Target, the phage tail assembly protein of Sphingomonas liriopis: MPMLPDSALDIGFDLTTPIRVVLSGAHGERREDSISSIVLRQPTPDQMMILDRYRGQPVKLLVQAVAALSGLTIAQVKRLDLCDFERASQAALRSLSRASDRMGLPSGWFLDPALSPAP

Starting minibinder: SAEARLERARRGERPLFEEYYDIISGNAPNGELNPTTAERLARVIRRASPPDLRVFRRLASLLALASEPGRYALRVVDELEAAQ

The predicted pose of the binder on its target:
């Protein structure tokens, strides 16, 4: 486990539905752009502590986890197509489980065991 | 197409997940379900296409173990899939 760099455990994929980003230019013009792929990184200890606040709130936990690990804002995560969110949330759960194992934390600590049926 | 979907989003159309999330995140922490929340949840879930319904089933299953809104949402999904 410690033999692999954290970047090797990143999970990336293309979105089936790009999400819109509206940018303001220096001269006040409105520019639209899109995000068409995301990468979920392994959580840091600080991120694990923040996510612990959402134990027992599984949908909020998933949104917070996807945002923290991908770098997207909460608003951007909420705009994901349902299928993209499902894939991102499953990747986030896998990353959280892997990090928990590396840190010696109980399996599923971030979800109530009764709330985490097997996939 | 992806461009058509992106264009509709530019017009301010809310994704189904955002609507679902806002309803769930506004619910009482104790997990009790009131009729207004139930009606709002049912309306969002009923707009789902078959692929979206699979995702709602997963989300509702995660919540069902902890709350009435999750158990209710799962029943709505069951009824819609049975009607297909």
């Amino acid at each position: 486990m410690p033999m692999l760099p954290d970047s090797a455990l990143d999970i990336g994929f293309d979105l089936t539905t790009p999400i819109r980003v509206v940018l303001s230019g220096a001269h006040g013009e409105r520019r639209e752009d899109s995000i068409s792929s995301i990468v979920l990184r392994q959580p840091t200890p600080d991120q694990m502590m923040i996510l612990d606040r959402y134990r027992g709130q599984p949908v909020k936990l998933l949104v917070q986890a996807v945002a923290a690990l991908s770098g997207l804002t909460i608003a951007q995560v909420k705009r994901l197509d349902l299928c993209d969110f499902e894939r991102a949330s499953q990747a986030a759960l896998r990353s959280l489980s892997r990090a928990s194992d590396r840190m010696g934390l109980p399996s599923g600590w971030f979800l109530d065991p009764a709330l985490s049926p097997a996939p | 197409s992806a461009e058509a979907r992106l264009e509709r989003a530019r017009r301010g159309e809310r994704p189904l997940f955002e609507e679902y999330y806002d309803i769930i995140s506004g619910n009482a922490p104790n997990g009790e379900l009131n009729p207004t929340t139930a009606e709002r949840l049912a309306r969002v879930i009923r707009r789902a296409s078959p692929p979206d319904l699979r995702v709602f089933r997963r989300l509702a299953s995660l919540l069902a173990l902890a709350s009435e809104p999750g158990r209710y949402a799962l029943r709505v999904v069951d009824e819609l899939e049975a009607a297909q």

All structures and binding changes below were computed predictions, not measurements.

## Variant 1

L to E at position 62 replaced a leucine in binder helix 4 that lay against target P58. With this substitution, the predicted complex was weaker. The glutamate left P58 and only grazed target Q90 and L93, which suggested that a charged side chain suited the nonpolar proline ring poorly.

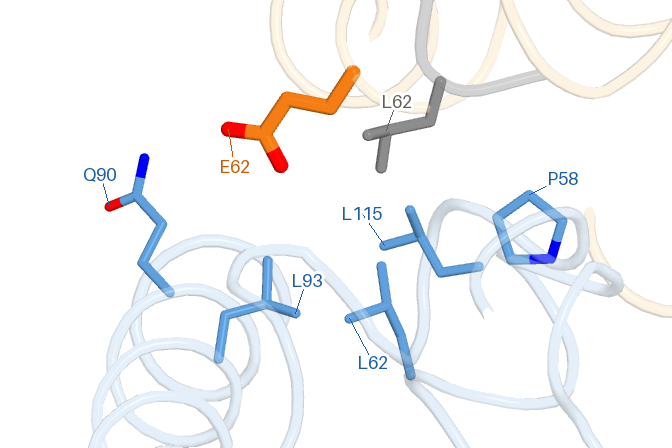
Binder L to E at position 62 near target P58, Q90 and L93, with the old side chain gray, the new one orange and target residues blue. The close-ups each come from a single predicted structure, whose polar contacts are dashed; the description keeps to bonds found in a majority of the models.

## Variant 2

L to V at position 59, in helix 4, shortened a side chain that lightly touched target V59, L62, L82 and F85. Against the starting design, predicted binding was judged much worse. Valine rested on target F85 and E86, and binder D52 lost contact with target L82. Leucine's longer reach probably filled this hydrophobic patch better.

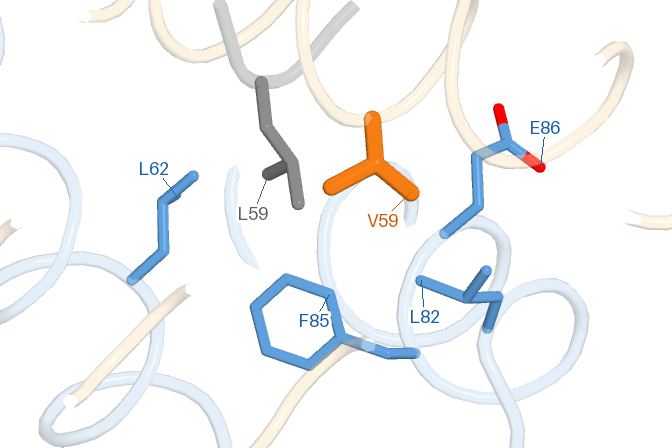
Binder L to V at position 59 beside target L62, L82, F85 and E86.

## Variant 3

A to P at position 2 (helix 1) came with L to R at position 65 (helix 4). Neither original residue held a steady target contact. Modelled binding was stronger, and both substitutions were carried forward. The proline made no contact, the arginine brushed target L111, and binder R5 lost its salt bridge to target D81. These contacts did not explain the gain.

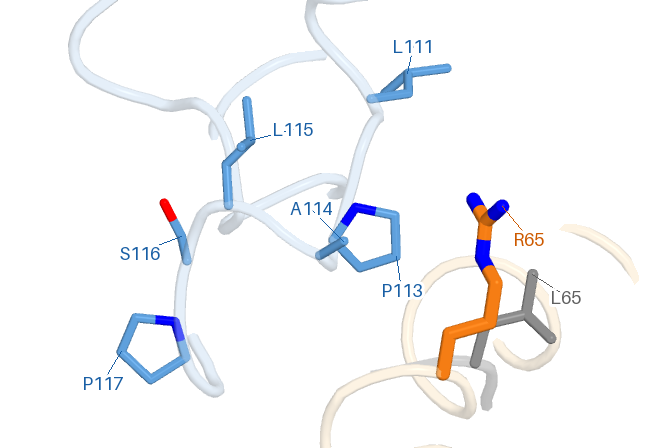
Binder L to R at position 65 near the target stretch from L111 to P117.

## Variant 4

This variant combined R to Y at position 11, F to I at position 17 and R to K at position 58. Binder R11 had grazed target R20, and R58 had formed a salt bridge with target E86. F17, in helix 2, had spanned target V59, V63, K78, L82 and F85.

The binder came out far looser in prediction than the best design so far. Tyrosine settled against R20 and lysine kept the bridge, but isoleucine reached only L82 and F85. Losing the broad aromatic ring was a plausible cause, though it was not isolated.

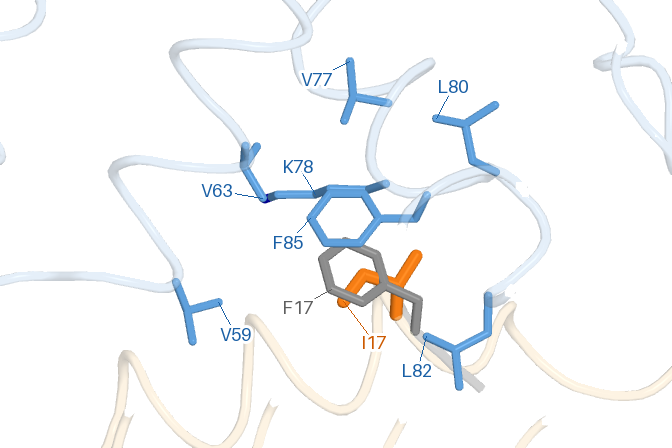
Binder F to I at position 17 among target V59, V63, K78, L82 and F85.

## Variant 5

L to H at position 62 again replaced the binder leucine lying on target P58. The substitution weakened the predicted complex. Histidine kept that contact, so touching P58 was apparently not enough. Together with the glutamate result, this suggested a preference for a nonpolar side chain.

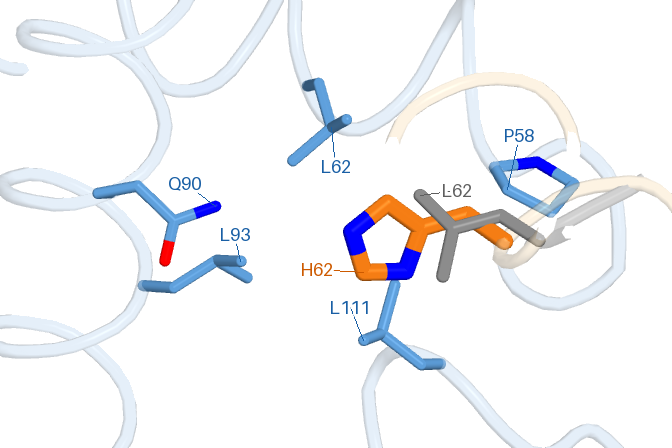
Binder L to H at position 62 near target P58, L62 and L111.

## Variant 6

P to H at position 29 altered a binder loop residue with no steady target contact. Predicted binding was judged equivalent, and proline stayed. Histidine made no contact either. Salt bridges appeared from binder R5 to target D81 and binder E18 to target R79, while binder R58 packed less against target E86, to no net effect.

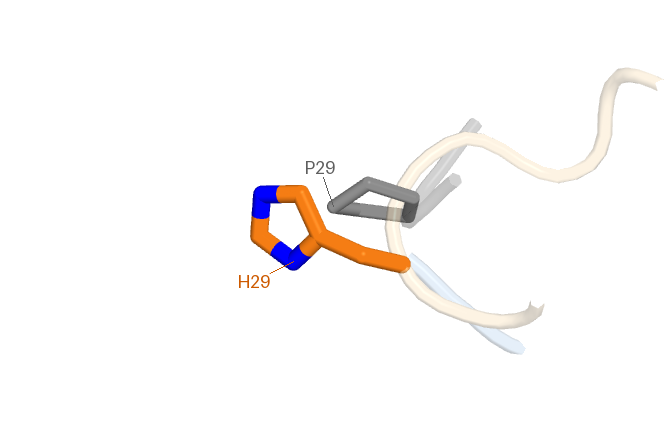
Binder P to H at position 29, with no target residue close enough to draw.

## Variant 7

The substitutions were E to D at position 18, R to K at position 58 and R to L at position 65. Binder E18, in helix 2, had lain against target K78, with a hydrogen bond between their backbones. Binder R58 had paired with target E86, and R65 had brushed target L111.

Modelled binding was far weaker than in the best design so far. Aspartate traded the backbone bond for a salt bridge to K78, lysine still paired with E86, and leucine touched nothing steadily. Preserving the charges at 18 and 58 had not sufficed, but no single substitution could be blamed.

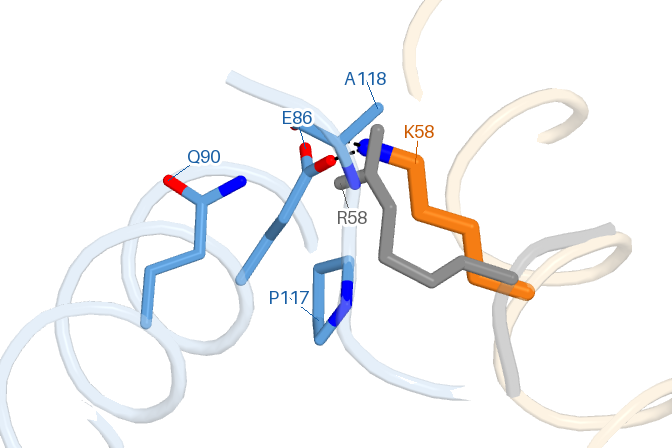
Binder R to K at position 58 near target E86 and Q90.

## Variant 8

L to D at position 63 changed a helix 4 leucine that rested on target P58 and V59. The binder was predicted to be tighter, and this became the best design so far. Aspartate kept the V59 contact, while binder A66 came onto P58. The smaller side chain may have let the helix settle closer, and a carboxylate could suit the exposed backbone NH groups where a target helix begins.

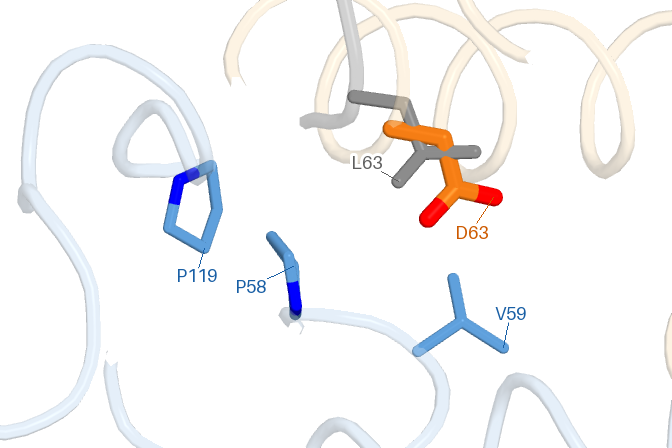
Binder L to D at position 63 beside target P58 and V59.

## Variant 9

R to Q at position 11 replaced a helix 1 arginine that only skimmed target R20. The predicted complex was no different, and arginine was retained. Glutamine had no steady contact, so this glancing encounter between like charges probably mattered little.

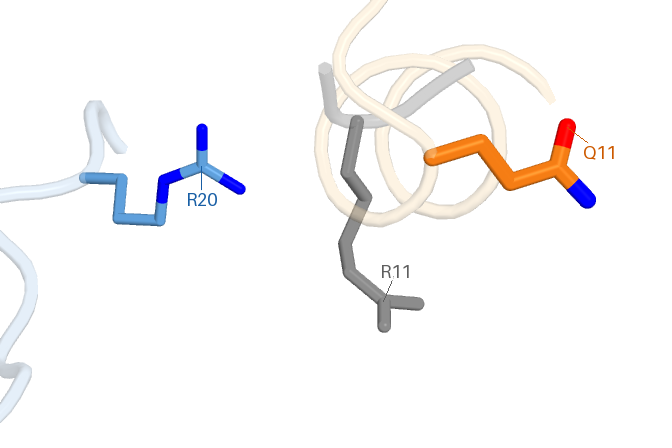
Binder R to Q at position 11 near target R20.

## Variant 10

E to R at position 3 and A to R at position 9, both in helix 1, accompanied A to L at loop position 28. None of the originals touched the target steadily. Predicted binding was judged about equal, and the set was not kept. The new side chains also made no steady contact, a likely reason, although binder A66 slipped off target P58.

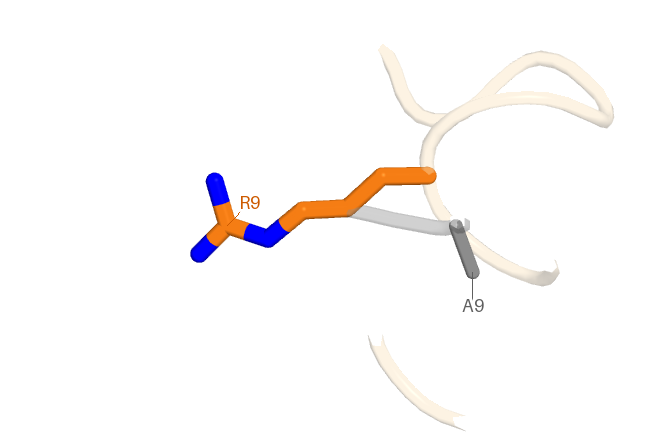
Binder A to R at position 9, with no target residue within drawing range.

## Variant 11

Y to F at position 21 removed the hydroxyl from a helix 2 ring that contacted target V59, K60, V63 and K78. Modelled binding was about as strong as before, and tyrosine stayed. Phenylalanine kept all of those contacts, implying that the ring did the work.

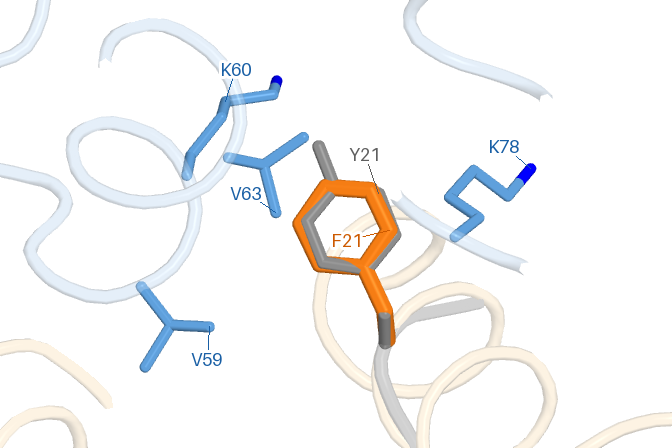
Binder Y to F at position 21 against target V59, K60, V63 and K78.

## Variant 12

A to L at position 28 and P to E at position 29, both in a loop, were joined by P to A at position 69 in helix 5. None of the original residues had a steady target contact. The binder was predicted to be tighter than the best design so far, and all three were carried forward.

Binder L28 now lay against target Q57 and K60, E29 and A69 made no steady contact, and D63 stopped packing against target V59. The same leucine had found no partner in variant 10, so removing the neighbouring proline may have freed the loop to reach the target.

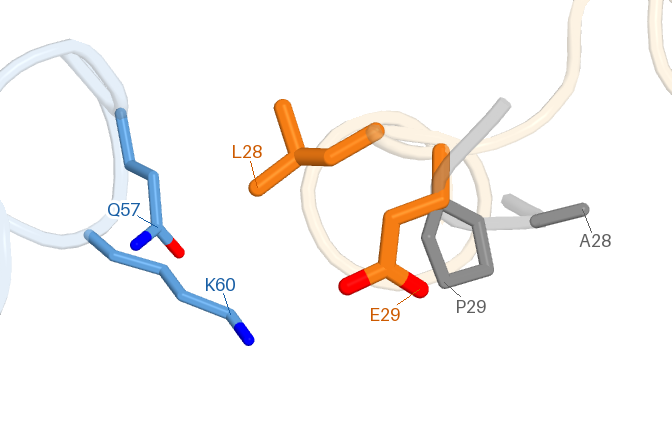
Binder A to L at position 28 and P to E at position 29 near target Q57 and K60, with the old binder laid onto the new pose.

## Variant 13

This variant carried E to F at position 18, F to Y at position 56 and L to Q at position 59. Binder E18 had touched target K78 and formed a salt bridge with R79. In helix 4, F56 had rested on target L82, and L59 had lightly touched target L62, L82 and F85.

With these substitutions, the predicted complex was much weaker. The new residues at 18 and 56 kept their packing partners, but the R79 bridge vanished and binder F17 left K78. Glutamine only grazed target P58, V59, L62 and F85, and a new bridge from binder E29 to target K60 did not compensate. Adding polar groups to a hydrophobic patch was one likely cost.

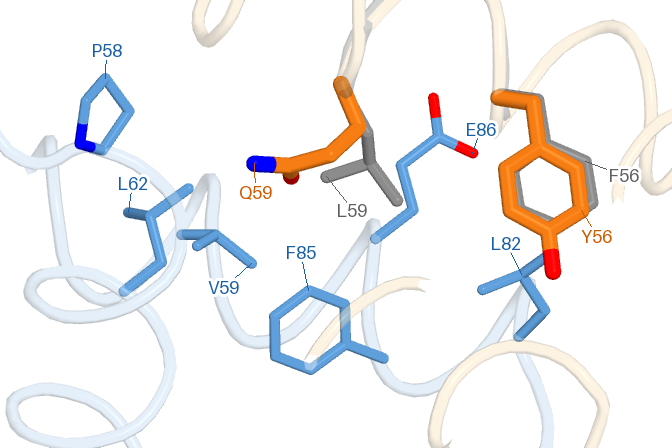
Binder L to Q at position 59 and F to Y at position 56 near target L62, L82 and F85.

## Variant 14

Y to W at position 21 was paired with D to Q at position 22, both in helix 2. The tyrosine had contacted target V59, K60, V63 and K78, and the aspartate had formed a salt bridge with K78. Predicted binding was judged worse. Tryptophan lost K60, and neutral glutamine made no steady contact. Either the bulkier ring or the missing charge could have been responsible.

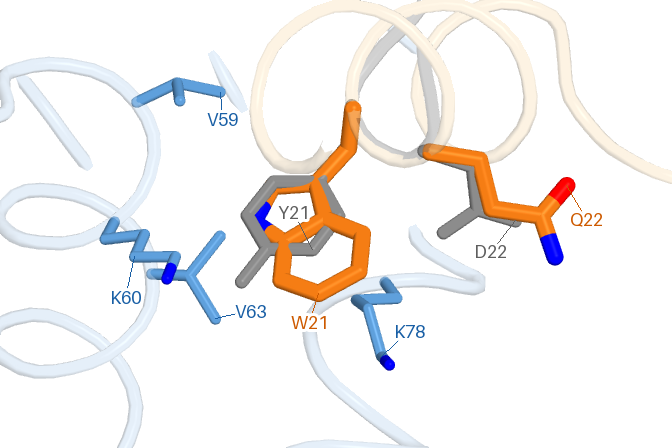
Binder Y to W at position 21 and D to Q at position 22 near target V59, K60, V63 and K78.

## Variant 15

S to F at position 25 replaced a helix 2 serine touching target K60, and S to I at position 61 replaced a helix 4 serine without steady contact. Modelled binding was weaker than in the best design so far.

Phenylalanine lay on target V59 and K60, and isoleucine brushed target L115. Some contacts formed elsewhere, but binder I24 left V59 and binder L28 left Q57 and K60. The large ring may have displaced its neighbours.

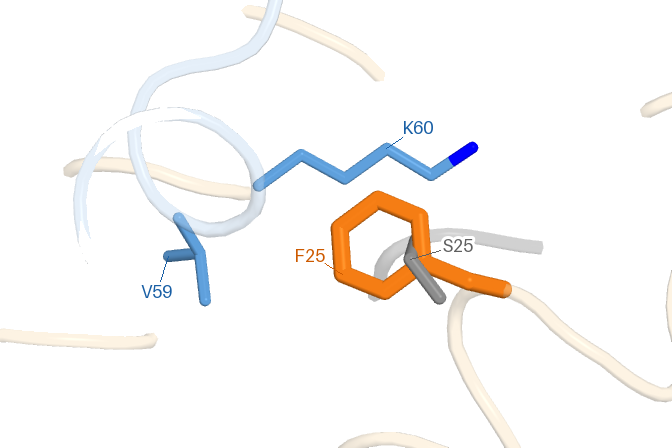
Binder S to F at position 25 beside target V59 and K60.

## Variant 16

Helix 2 received F to L at position 17, Y to L at position 20 and D to N at position 22. Binder F17 had spanned the target patch from V59 to F85, Y20 had grazed target V59, and D22 had paired with target K78. The binder was predicted to be looser.

The pose shifted. Binder L20 gained a firmer contact with V59, but L17 lost V59 and V63, and N22 only skimmed K78. Binder Y21, S25 and L28 also lost contacts, while L16, E18 and I24 gained some. As in variants 4 and 14, giving up the ring or the charge plausibly contributed.

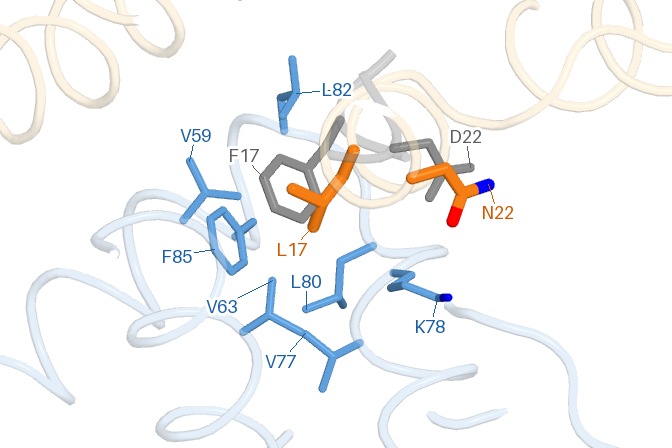
Binder F to L at position 17 and D to N at position 22 near target V59, V63, K78, L82 and F85.

## Overall best design

Variant 12 was the best overall, with a confidently modelled interface and far better predicted binding than the start. It carried P2, L28, E29, D63, R65 and A69.

Final sequence: SPEARLERARRGERPLFEEYYDIISGNLENGELNPTTAERLARVIRRASPPDLRVFRRLASLDARASEAGRYALRVVDELEAAQ

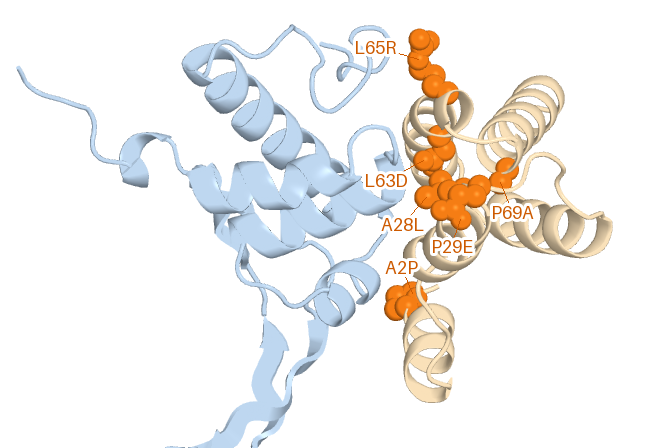
The final complex, with the target pale blue, the binder pale orange and side chains that differ from the start as orange spheres.

## What the predictions favored

The predictions favored nonpolar cover for target P58, V59, V63, L82 and F85. Binder helix 2 supplied F17 and a tyrosine or phenylalanine at 21, and helix 4 supplied F56 and leucines at 59 and 62.

Around that core, the final model paired binder E18 with target R79, D22 with K78, R58 with E86 and R65 with D112. Binder D63 hydrogen-bonded to the backbone of target V59, and a small S25 sat beside L28, which reached target Q57 and K60.

The clearest things to avoid were valine at binder position 59 and glutamate or histidine at 62. On evidence from combined substitutions only, the predictions also disfavored aliphatic residues at 17, replacing E18, tryptophan at 21, a neutral 22, bulk at 25, lysine at 58, and added polarity at 56 and 59.